Antibody Fv variants against bacterial ribosomal protein bL21

The target is the bacterial large ribosomal subunit protein bL21: MYAIIETGGKQLKVEEGQSIYVEKVDAADGENVTFDKVLVVGGDETKVGAPYVDGATVTASVDKQGRQQKITVFKYKPKKNYKRKQGHRQPYTKLTVDKINA

The starting Fv, with its heavy chain (HC) and light chain (LC) each numbered sequentially, is: VH: QVQLVQSGAEVKKPGASVKVSCKASGYNFTDHDMHWVRQAPGQGLEWVGWINPFRGKTFYAQKFRGRVTMTRDTSISTAYMELSRLRSDDTAVYYCARTLLRITVRAFLLDPWGRGTLVTVSS VL: QAVLTQPPSVSGAPGQRVTISCTGSSSNDLASYPVHWYQQLPGTAPKLLIYEDNKRASGVPDRFSGSKSGTSASLAITGLQAEDEADYYCQSSDSSLKEAVFGGGTQLTVL

Here is the predicted structure of the unmutated complex.
Amino acid sequence: MYAIIETGGKQLKVEEGQSIYVEKVDAADGENVTFDKVLVVGGDETKVGAPYVDGATVTASVDKQGRQQKITVFKYKPKKNYKRKQGHRQPYTKLTVDKINA
Amino acid sequence: QVQLVQSGAEVKKPGASVKVSCKASGYNFTDHDMHWVRQAPGQGLEWVGWINPFRGKTFYAQKFRGRVTMTRDTSISTAYMELSRLRSDDTAVYYCARTLLRITVRAFLLDPWGRGTLVTVSS
Amino acid sequence: QAVLTQPPSVSGAPGQRVTISCTGSSSNDLASYPVHWYQQLPGTAPKLLIYEDNKRASGVPDRFSGSKSGTSASLAITGLQAEDEADYYCQSSDSSLKEAVFGGGTQLTVL
């Protein structure tokens, strides 16, 4: 059984027990997080929302807060050849999907 | 109807421990964290901590770390809070409350609350 | 320590408007996190009244409203009624501690 959830303006396909990475959620390690914007619940019988499946949720537990790998950005372009690179790292929250409630 | 039914009032002596229960019904117990909040007589609300009933993970307010233990029994949809080495200033009503945390809510949203359990600590 | 400040008491006559303020400190920035409001009638548990600054919980009359500006939140009650006599608590989070933080509570008396 799987679900398609909407979070951070994106759609994500999830299954129970799966590790997923989402835009940062302000939550502590081990905290429960509920996604209530469920577009599809797929399985033996597929439910499709209009736009969301009524009463469906996906619960997950926070594993950690983190940042994505650096994206190299040149901060300086003076004629002096300053070449110091400055990384930019997108914040994320790693979750483990606990339960899909249809 | 979502309900949180708490255990009855308790009277304890200083140095003892107390274990308060909170039985949930009307929703999937493991889908929401359970919070504990206390209120001393004539005083405001004081947050104690939470338990994730699916994983069993806990988080305690710094004031209570080392004295509070939160557990659950998922087979009977019941959360527990145990407070040890009781002092007279632990006399309070202890509430359980379910969080309605949604992905877009950045503060704990507590709904509903149990009716409370009075714990009296006296010599 | 993270503390939300509320007036200890407010009062009003039936039919009037009252407001209850909730202010953060430098260590508790209400601008960054939503504020919730709870009503506690005498001898009862708190009940959710307003969530996410200004949204009414199910069954709450529209004479209750919430707002937030900068580091200050406000609960307004219009058309004051005797049954509104209760304690009111604001609540938010302190992001550095990941803890729930309550205001000290405001006792509303209906005259």
């Amino acid at each position: 059984m799987y679900a398609i959830i909407e979070t951070g303006g994106k759609q994500l396909k999830v299954e129970e027990g799966q590790s997923i990475y989402v835009e940062k959620v302000d939550a502590a390690d081990g905290e429960n997080v509920t996604f209530d914007k469920v577009l599809v619940v797929g399985g033996d019988e597929t439910k499709v929302g209009a736009p969301y499946v009524d009463g469906a949720t996906v619960t997950a537990s926070v594993d950690k807060q983190g940042r994505q790998q650096k994206i190299t950005v040149f901060k300086y372009k003076p004629k002096k050849n300053y070449k110091r690179k400055q990384g930019h790292r997108q914040p994320y929250t790693k979750l483990t999907v606990d339960k899909i409630n249809a | 109807q979502v309900q949180l039914v708490q255990s009855g009032a308790e009277v304890k002596k200083p140095g003892a421990s107390v274990k308060v229960s909170c039985k949930a019904s009307g929703y999937n117990f493991t889908d929401h964290d359970m919070h504990w909040v206390r209120q001393a007589p004539g005083q405001g609300l004081e947050w104690v901590g939470w338990i994730n009933p699916f994983r069993g993970k806990t988080f305690y307010a710094q004031k209570f770390r080392g004295r509070v233990t939160m557990t659950r029994d998922t087979s009977i949809s019941t959360a527990y809070m145990e407070l040890s080495r009781l002092r007279s200033d632990d006399t309070a009503v202890y509430y359980c409350a379910r969080t309605l945390l949604r992905i877009t809510v950045r503060a704990f949203l507590l709904d509903p609350w149990g009716r409370g359990t009075l714990v009296t600590v006296s010599s | 320590q993270a503390v939300l400040t509320q007036p200890p008491s407010v009062s009003g006559a039936p039919g009037q408007r009252v407001t209850i303020s909730c202010t953060g400190s430098s260590s508790n920035d209400l601008a960054s996190y939503p504020v919730h409001w709870y009503q506690q009638l005498p001898g009862t548990a708190p009940k959710l009244l307003i969530y996410e600054d200004n949204k009414r919980a199910s069954g709450v009359p529209d004479r209750f409203s919430g707002s937030k500006s900068g580091t200050s939140a406000s609960l307004a009650i219009t058309g004051l009624q005797a049954e509104d006599e209760a304690d009111y608590y604001c609540q938010s989070s302190d992001s550095s501690l990941k803890e729930a933080v309550f205001g000290g509570g405001t006792q509303l008396t209906v005259l």

All structures and binding effects described here are computed, and none has been measured.

Trial 1 makes HC R102S in CDR-H3, and predicted affinity falls sharply. The arginine forms a salt bridge with target D36, whereas the serine variant cannot be placed reliably on the target. Serine is probably too short to keep hold of this acidic loop residue. The starting design remains the running best.

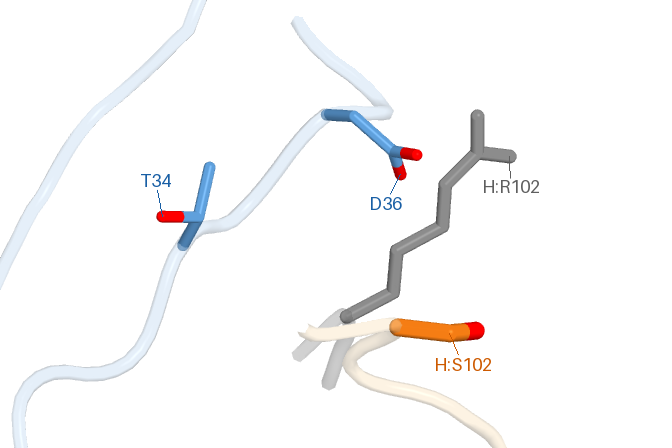
HC R102S beside target T34 and D36, with the old side chain in gray, the new one in orange and target residues in blue. Here and below, any dashes link polar atoms that lie close in one sampled model; the text counts only contacts that most of the models share.

In trial 2, HC I103V in CDR-H3 gives a better predicted binder and becomes the running best. Isoleucine rests against target V25, V33 and F35, and its backbone hydrogen-bonds to that of target T34. Valine keeps the backbone bond and the F35 contact, while HC R55 loses contact with target T96. Fewer contacts do not explain the gain, although valine preserves the branched, hydrophobic character that suits pairing with a strand.

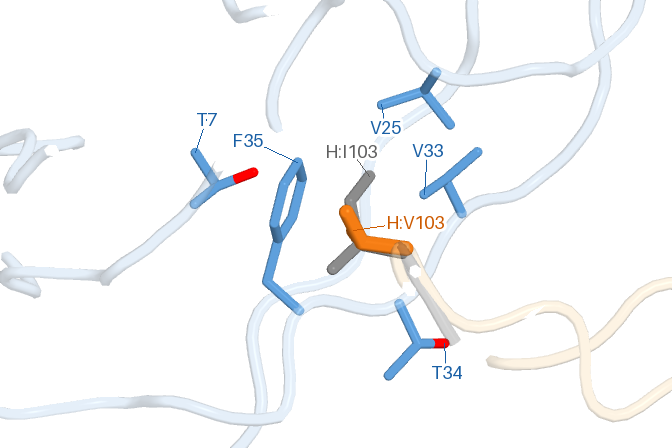
HC I103V among target T7, V25, V33, T34 and F35.

Trial 3 combines HC H32T + HC D33H in CDR-H1 with LC Y33H in CDR-L1, and the variant is far less likely to bind, by the model. Beforehand, HC D33 lies against target N32 and hydrogen-bonds to its backbone, while HC H32 and LC Y33 only graze the target. No dependable complex emerges afterward. Losing the aspartate is a plausible cause, but the three changes cannot be separated.

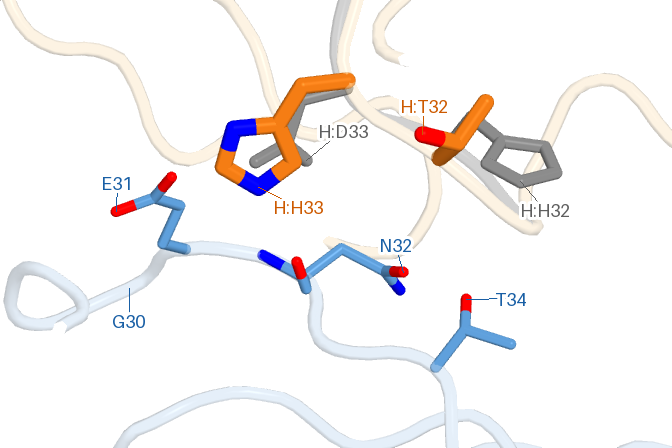
HC H32T + HC D33H, overlaid on the earlier design's pose, near target G30, E31, N32 and T34.

Trial 4, HC L101H in CDR-H3, is predicted to strengthen binding and is carried forward. Leucine touches target E31 and makes a main-chain hydrogen bond with target T34. Histidine retains both, reaches target A27, and adds hydrogen bonds to target E31 and the backbone of target D26. A polar ring appears to suit this acidic patch better than a hydrocarbon side chain.

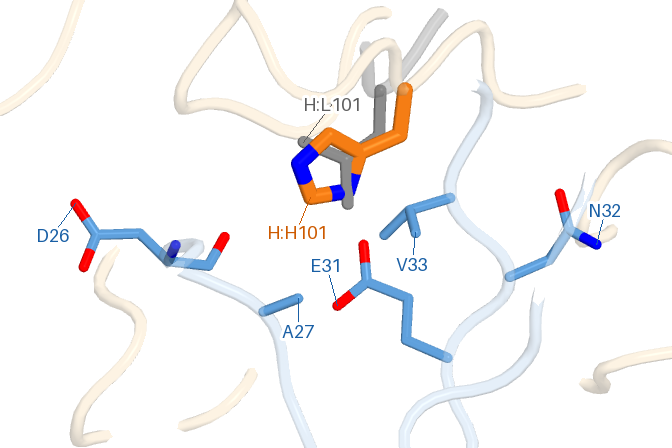
HC L101H with target D26, A27, E31, N32 and V33.

With HC R106H in CDR-H3, trial 5 yields a much poorer predicted binder. Both side chains lie against target D26, but only arginine forms a salt bridge with it. Histidine is shorter and mostly uncharged at neutral pH, so the missing charge pair probably accounts for the loss in this design.

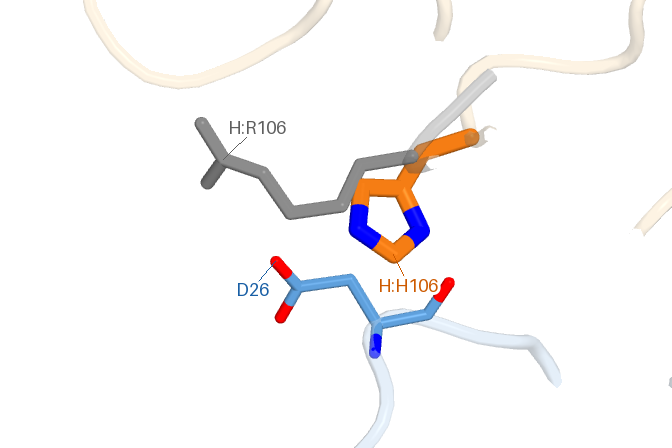
HC R106H next to target D26.

Trial 6 introduces HC T30Y in CDR-H1, and predicted affinity falls. Threonine only brushes target N32 and K99, whereas tyrosine settles against K99. HC D31 gains a hydrogen bond to target T59 and LC L97 meets target A27, but the salt bridge between HC D31 and target K99 disappears. That charge pair may be worth more than the added contacts.

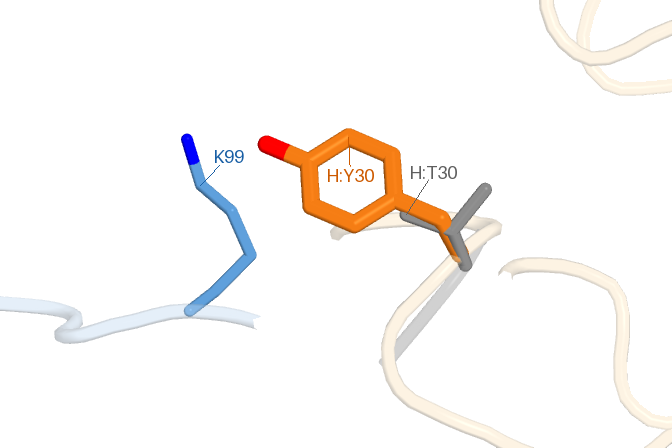
HC T30Y next to target K99.

In trial 7, HC R102Y + HC R106Y in CDR-H3 is predicted to weaken binding greatly. The arginines form salt bridges with target D36 and D26, respectively, and the double tyrosine variant has no well-defined binding position. Neutral aromatic rings cannot supply those charge pairs, and the result agrees with the earlier single changes at both sites.

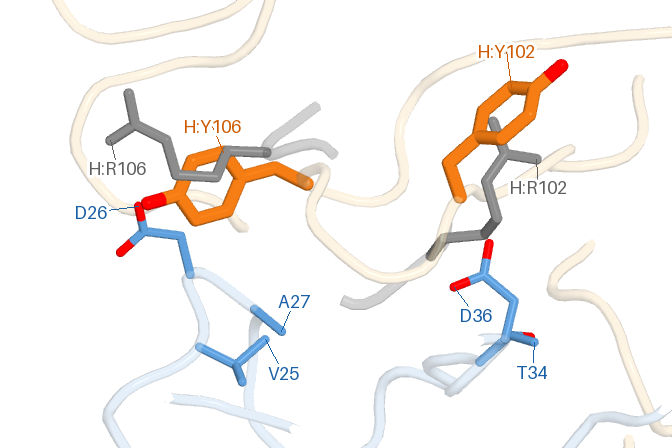
HC R102Y + HC R106Y, overlaid on the earlier design's pose, near target V25, D26, A27, T34 and D36.

Trial 8 joins HC H101G + HC F108H in CDR-H3 with LC S93Y in CDR-L3. Predicted affinity rises, and all three enter the running best. Glycine gives up the side-chain contacts of HC H101, but HC H108 now hydrogen-bonds to target E31, where phenylalanine only rested against it. LC Y93 lightly touches target D26 and A27, whereas serine had no consistent contact.

Elsewhere, LC Y33 gains a hydrogen bond to target D26, the HC D31 backbone gains one to target N32, and HC F59 meets target A28. HC D33 stops pressing against the like-charged target E31, and HC R106 loses its hold on target D26, so that salt bridge is not needed in every design. Glycine may let the loops settle differently, but no single change can be credited.

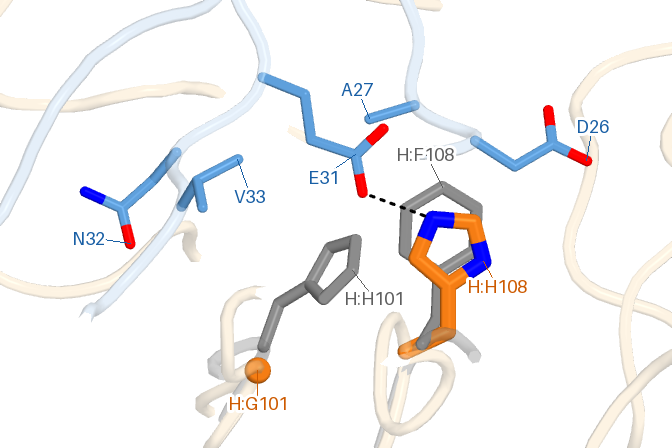
HC H101G + HC F108H with target D26, A27, E31, N32 and V33.

Trial 9, HC D33N + HC R102D + LC S32G, spans CDR-H1, CDR-H3 and CDR-L1 and is less likely to bind, by the model. HC N33 keeps the contacts with target N32 and removes a negative charge near target E31. HC D102 trades the salt bridge with target D36 for a hydrogen bond to its backbone, bringing two acids together. LC position 32 has no lasting contact in either form. The HC changes are the likelier cause of the loss.

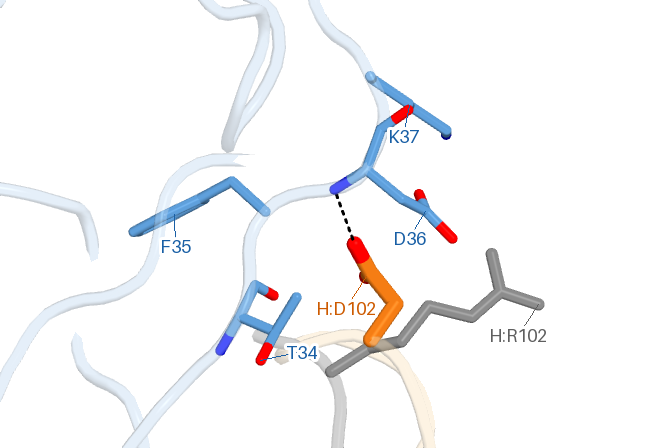
HC R102D beside target T34, F35, D36 and K37.

In trial 10, HC G101I in CDR-H3 produces a poorer predicted binder. Glycine scarcely reaches target T34, while isoleucine makes a main-chain hydrogen bond with it and leans on target E31. HC L100 also meets target T34 and HC R106 regains its salt bridge with target D26, but HC F59 leaves target A28. The added contacts do not explain a loss. As with leucine earlier, covering an acid with a hydrophobic side chain may be costly.

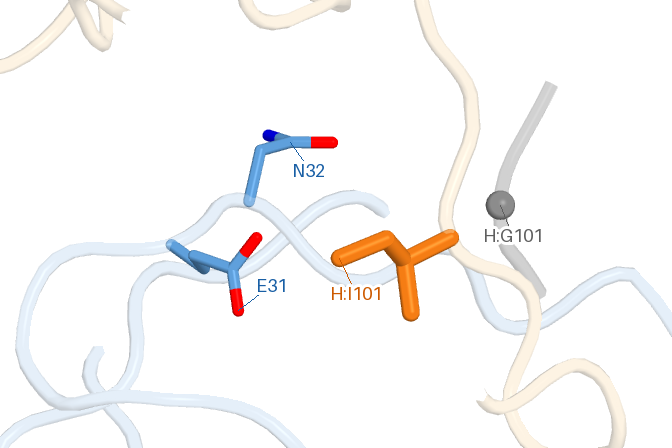
HC G101I near target E31 and N32.

Trial 11 makes HC D33N alone in CDR-H1, and predicted affinity falls steeply. Asparagine removes the like charge near target E31, stays against target N32 and hydrogen-bonds to target G30 and N32, all of which looks favorable locally. However, the HC D31 backbone loses its bond to target N32, and HC H108 loses its bond to target E31. The aspartate may help organize the surrounding polar network despite the apparent repulsion.

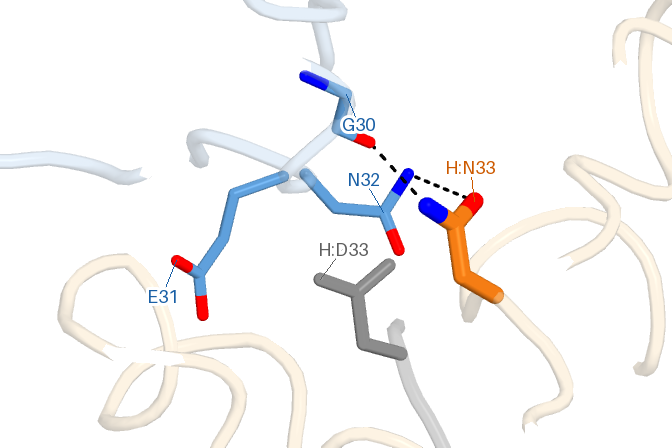
HC D33N with target G30, E31 and N32.

HC D31S, the CDR-H1 change in trial 12, is predicted to weaken binding. The aspartate forms a salt bridge with target K99, hydrogen-bonds to target N101 and, through its backbone, to target N32, and lies against target T59. Serine retains only glancing contacts, and HC R102 also sits less closely on target D36. A small neutral side chain seems to lack the reach and charge this site favors.

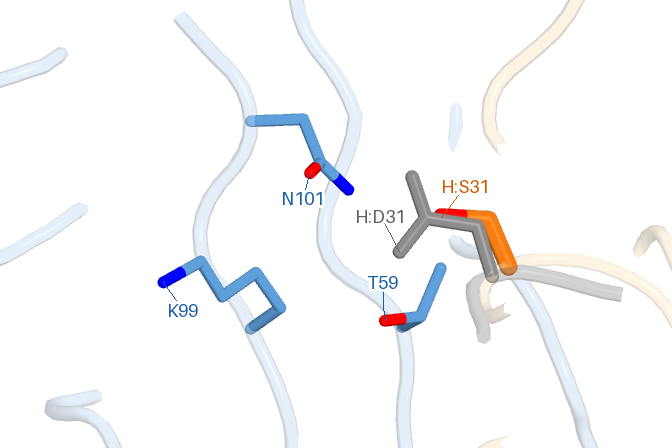
HC D31S near target T59, K99 and N101.

Trial 13 applies HC D33N + HC R102D, and this variant is less likely to bind than the running best, by the model. Contacts at both positions shift as in trial 9, and HC N52 additionally touches target N32, so LC S32G appears to have mattered little. The pair costs less than HC D33N alone, which argues against a strict need for positive charge at HC 102. The aspartate's hydrogen bond to the backbone of target D36 may provide an alternative anchor.

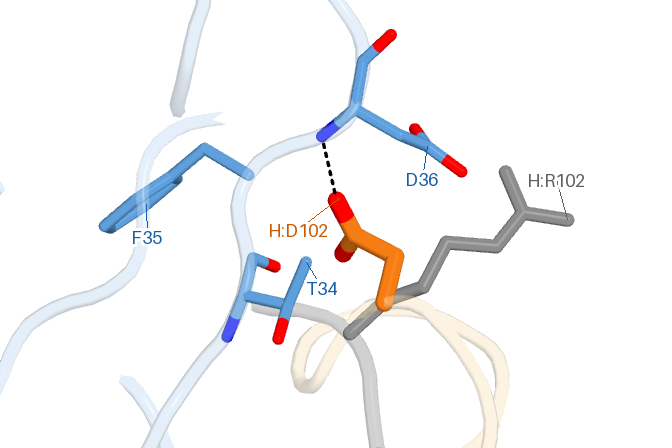
HC R102D with target T34, F35 and D36.

Trial 14 combines HC N52Y + HC R55Y in CDR-H2 with HC R102N in CDR-H3, giving a far poorer predicted binder. In the running best, HC N52 hydrogen-bonds to target S61 and the backbone of target G30. HC R55 touches target T96 and pairs with target D98, while HC R102 pairs with target D36. The variant's placement is too uncertain to assign new contacts. Bulky rings and the removal of charge could both contribute.

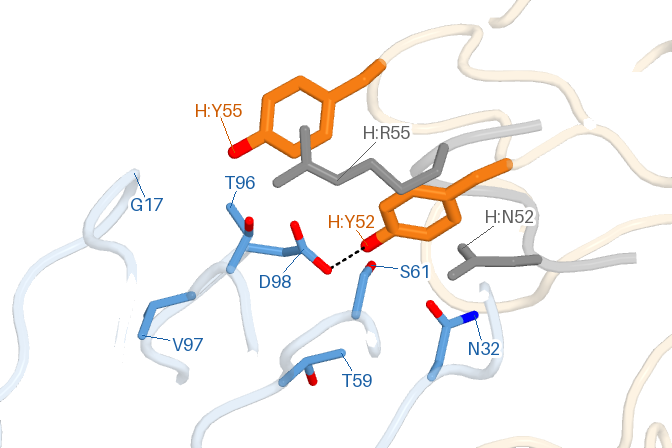
HC N52Y + HC R55Y near target N32, T59, S61, T96 and D98.

With HC R102Y + HC H108E in CDR-H3, trial 15 is predicted to weaken binding severely. The changes remove the arginine paired with target D36 and the histidine bonded to target E31, and no reliable bound arrangement remains. Glutamate may be repelled by target E31, but trial 1 shows that replacing HC R102 alone can produce a loss of this size.

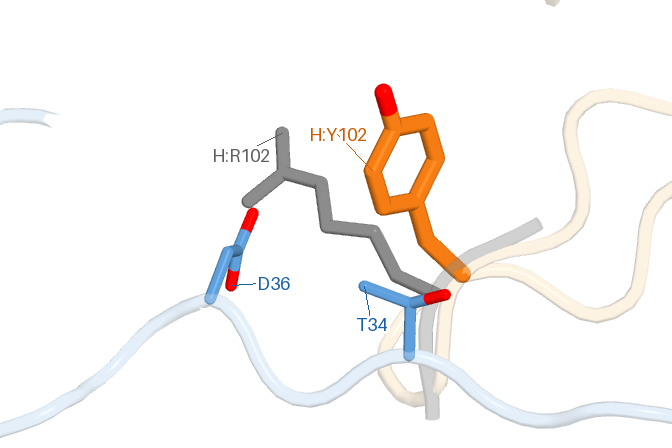
HC R102Y beside target T34 and D36.

Trial 16 makes HC N28D + HC L100Q, in CDR-H1 and CDR-H3, and the variant is more likely to bind, by the model. Both changes are kept. HC N28 only skims target K99 and N101, whereas aspartate forms a salt bridge with K99, and HC T30 gains a hydrogen bond to the same lysine. HC position 100 has no persistent target contact before or after. The new charge pair is the likelier source of the gain, although neither change is tested alone.

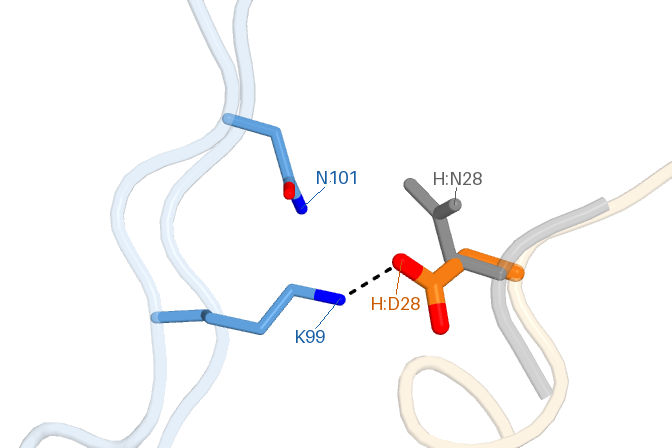
HC N28D near target K99 and N101.

The trial 16 design is the best overall and a far better predicted binder than the start. It carries HC N28D + HC L100Q + HC L101G + HC I103V + HC F108H + LC S93Y, and its sequence is: VH: QVQLVQSGAEVKKPGASVKVSCKASGYDFTDHDMHWVRQAPGQGLEWVGWINPFRGKTFYAQKFRGRVTMTRDTSISTAYMELSRLRSDDTAVYYCARTQGRVTVRAHLLDPWGRGTLVTVSS VL: QAVLTQPPSVSGAPGQRVTISCTGSSSNDLASYPVHWYQQLPGTAPKLLIYEDNKRASGVPDRFSGSKSGTSASLAITGLQAEDEADYYCQSYDSSLKEAVFGGGTQLTVL

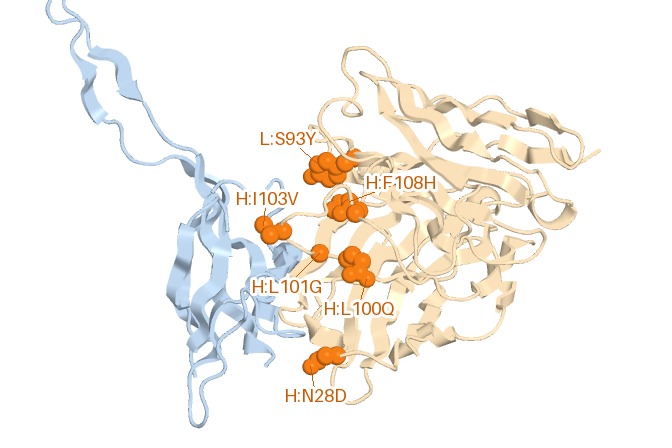
The whole final complex, with the target in pale blue, the binder in pale orange and side chains that differ from the start as orange spheres.

Against this target, the predictions favor a largely polar interface carried by the HC loops, with charges matched locally. In CDR-H1, acids at HC 28 and 31 and threonine at HC 30 engage target K99, and aspartate is preferred at HC 33 beside target N32 despite the nearby target E31. In CDR-H2, HC N52 bonds to target G30 and S61, HC R55 pairs with target D98, and the aromatic HC W50, F54 and F59 supply packing, although none of these is varied alone.

In CDR-H3, the predictions favor arginine at HC 102 for target D36 and at HC 106, which pairs with target E31 in the final complex. Glycine at HC 101 and valine at HC 103 bond to the backbone of target T34, and the valine there covers the hydrophobic target V25, V33 and F35. HC H108 and LC Y93 are supported only as part of a combination. The LC contributes through its Y33 at target D26 and its K98 at target A28.

The predictions disfavor leucine or isoleucine at HC 101, tyrosine at HC 30, neutral replacements for HC D31 or D33, and the uncharged substitutes tried for the interface arginines. Added contacts alone are a poor guide, because several changes that gain them also disturb existing ones and lower predicted affinity.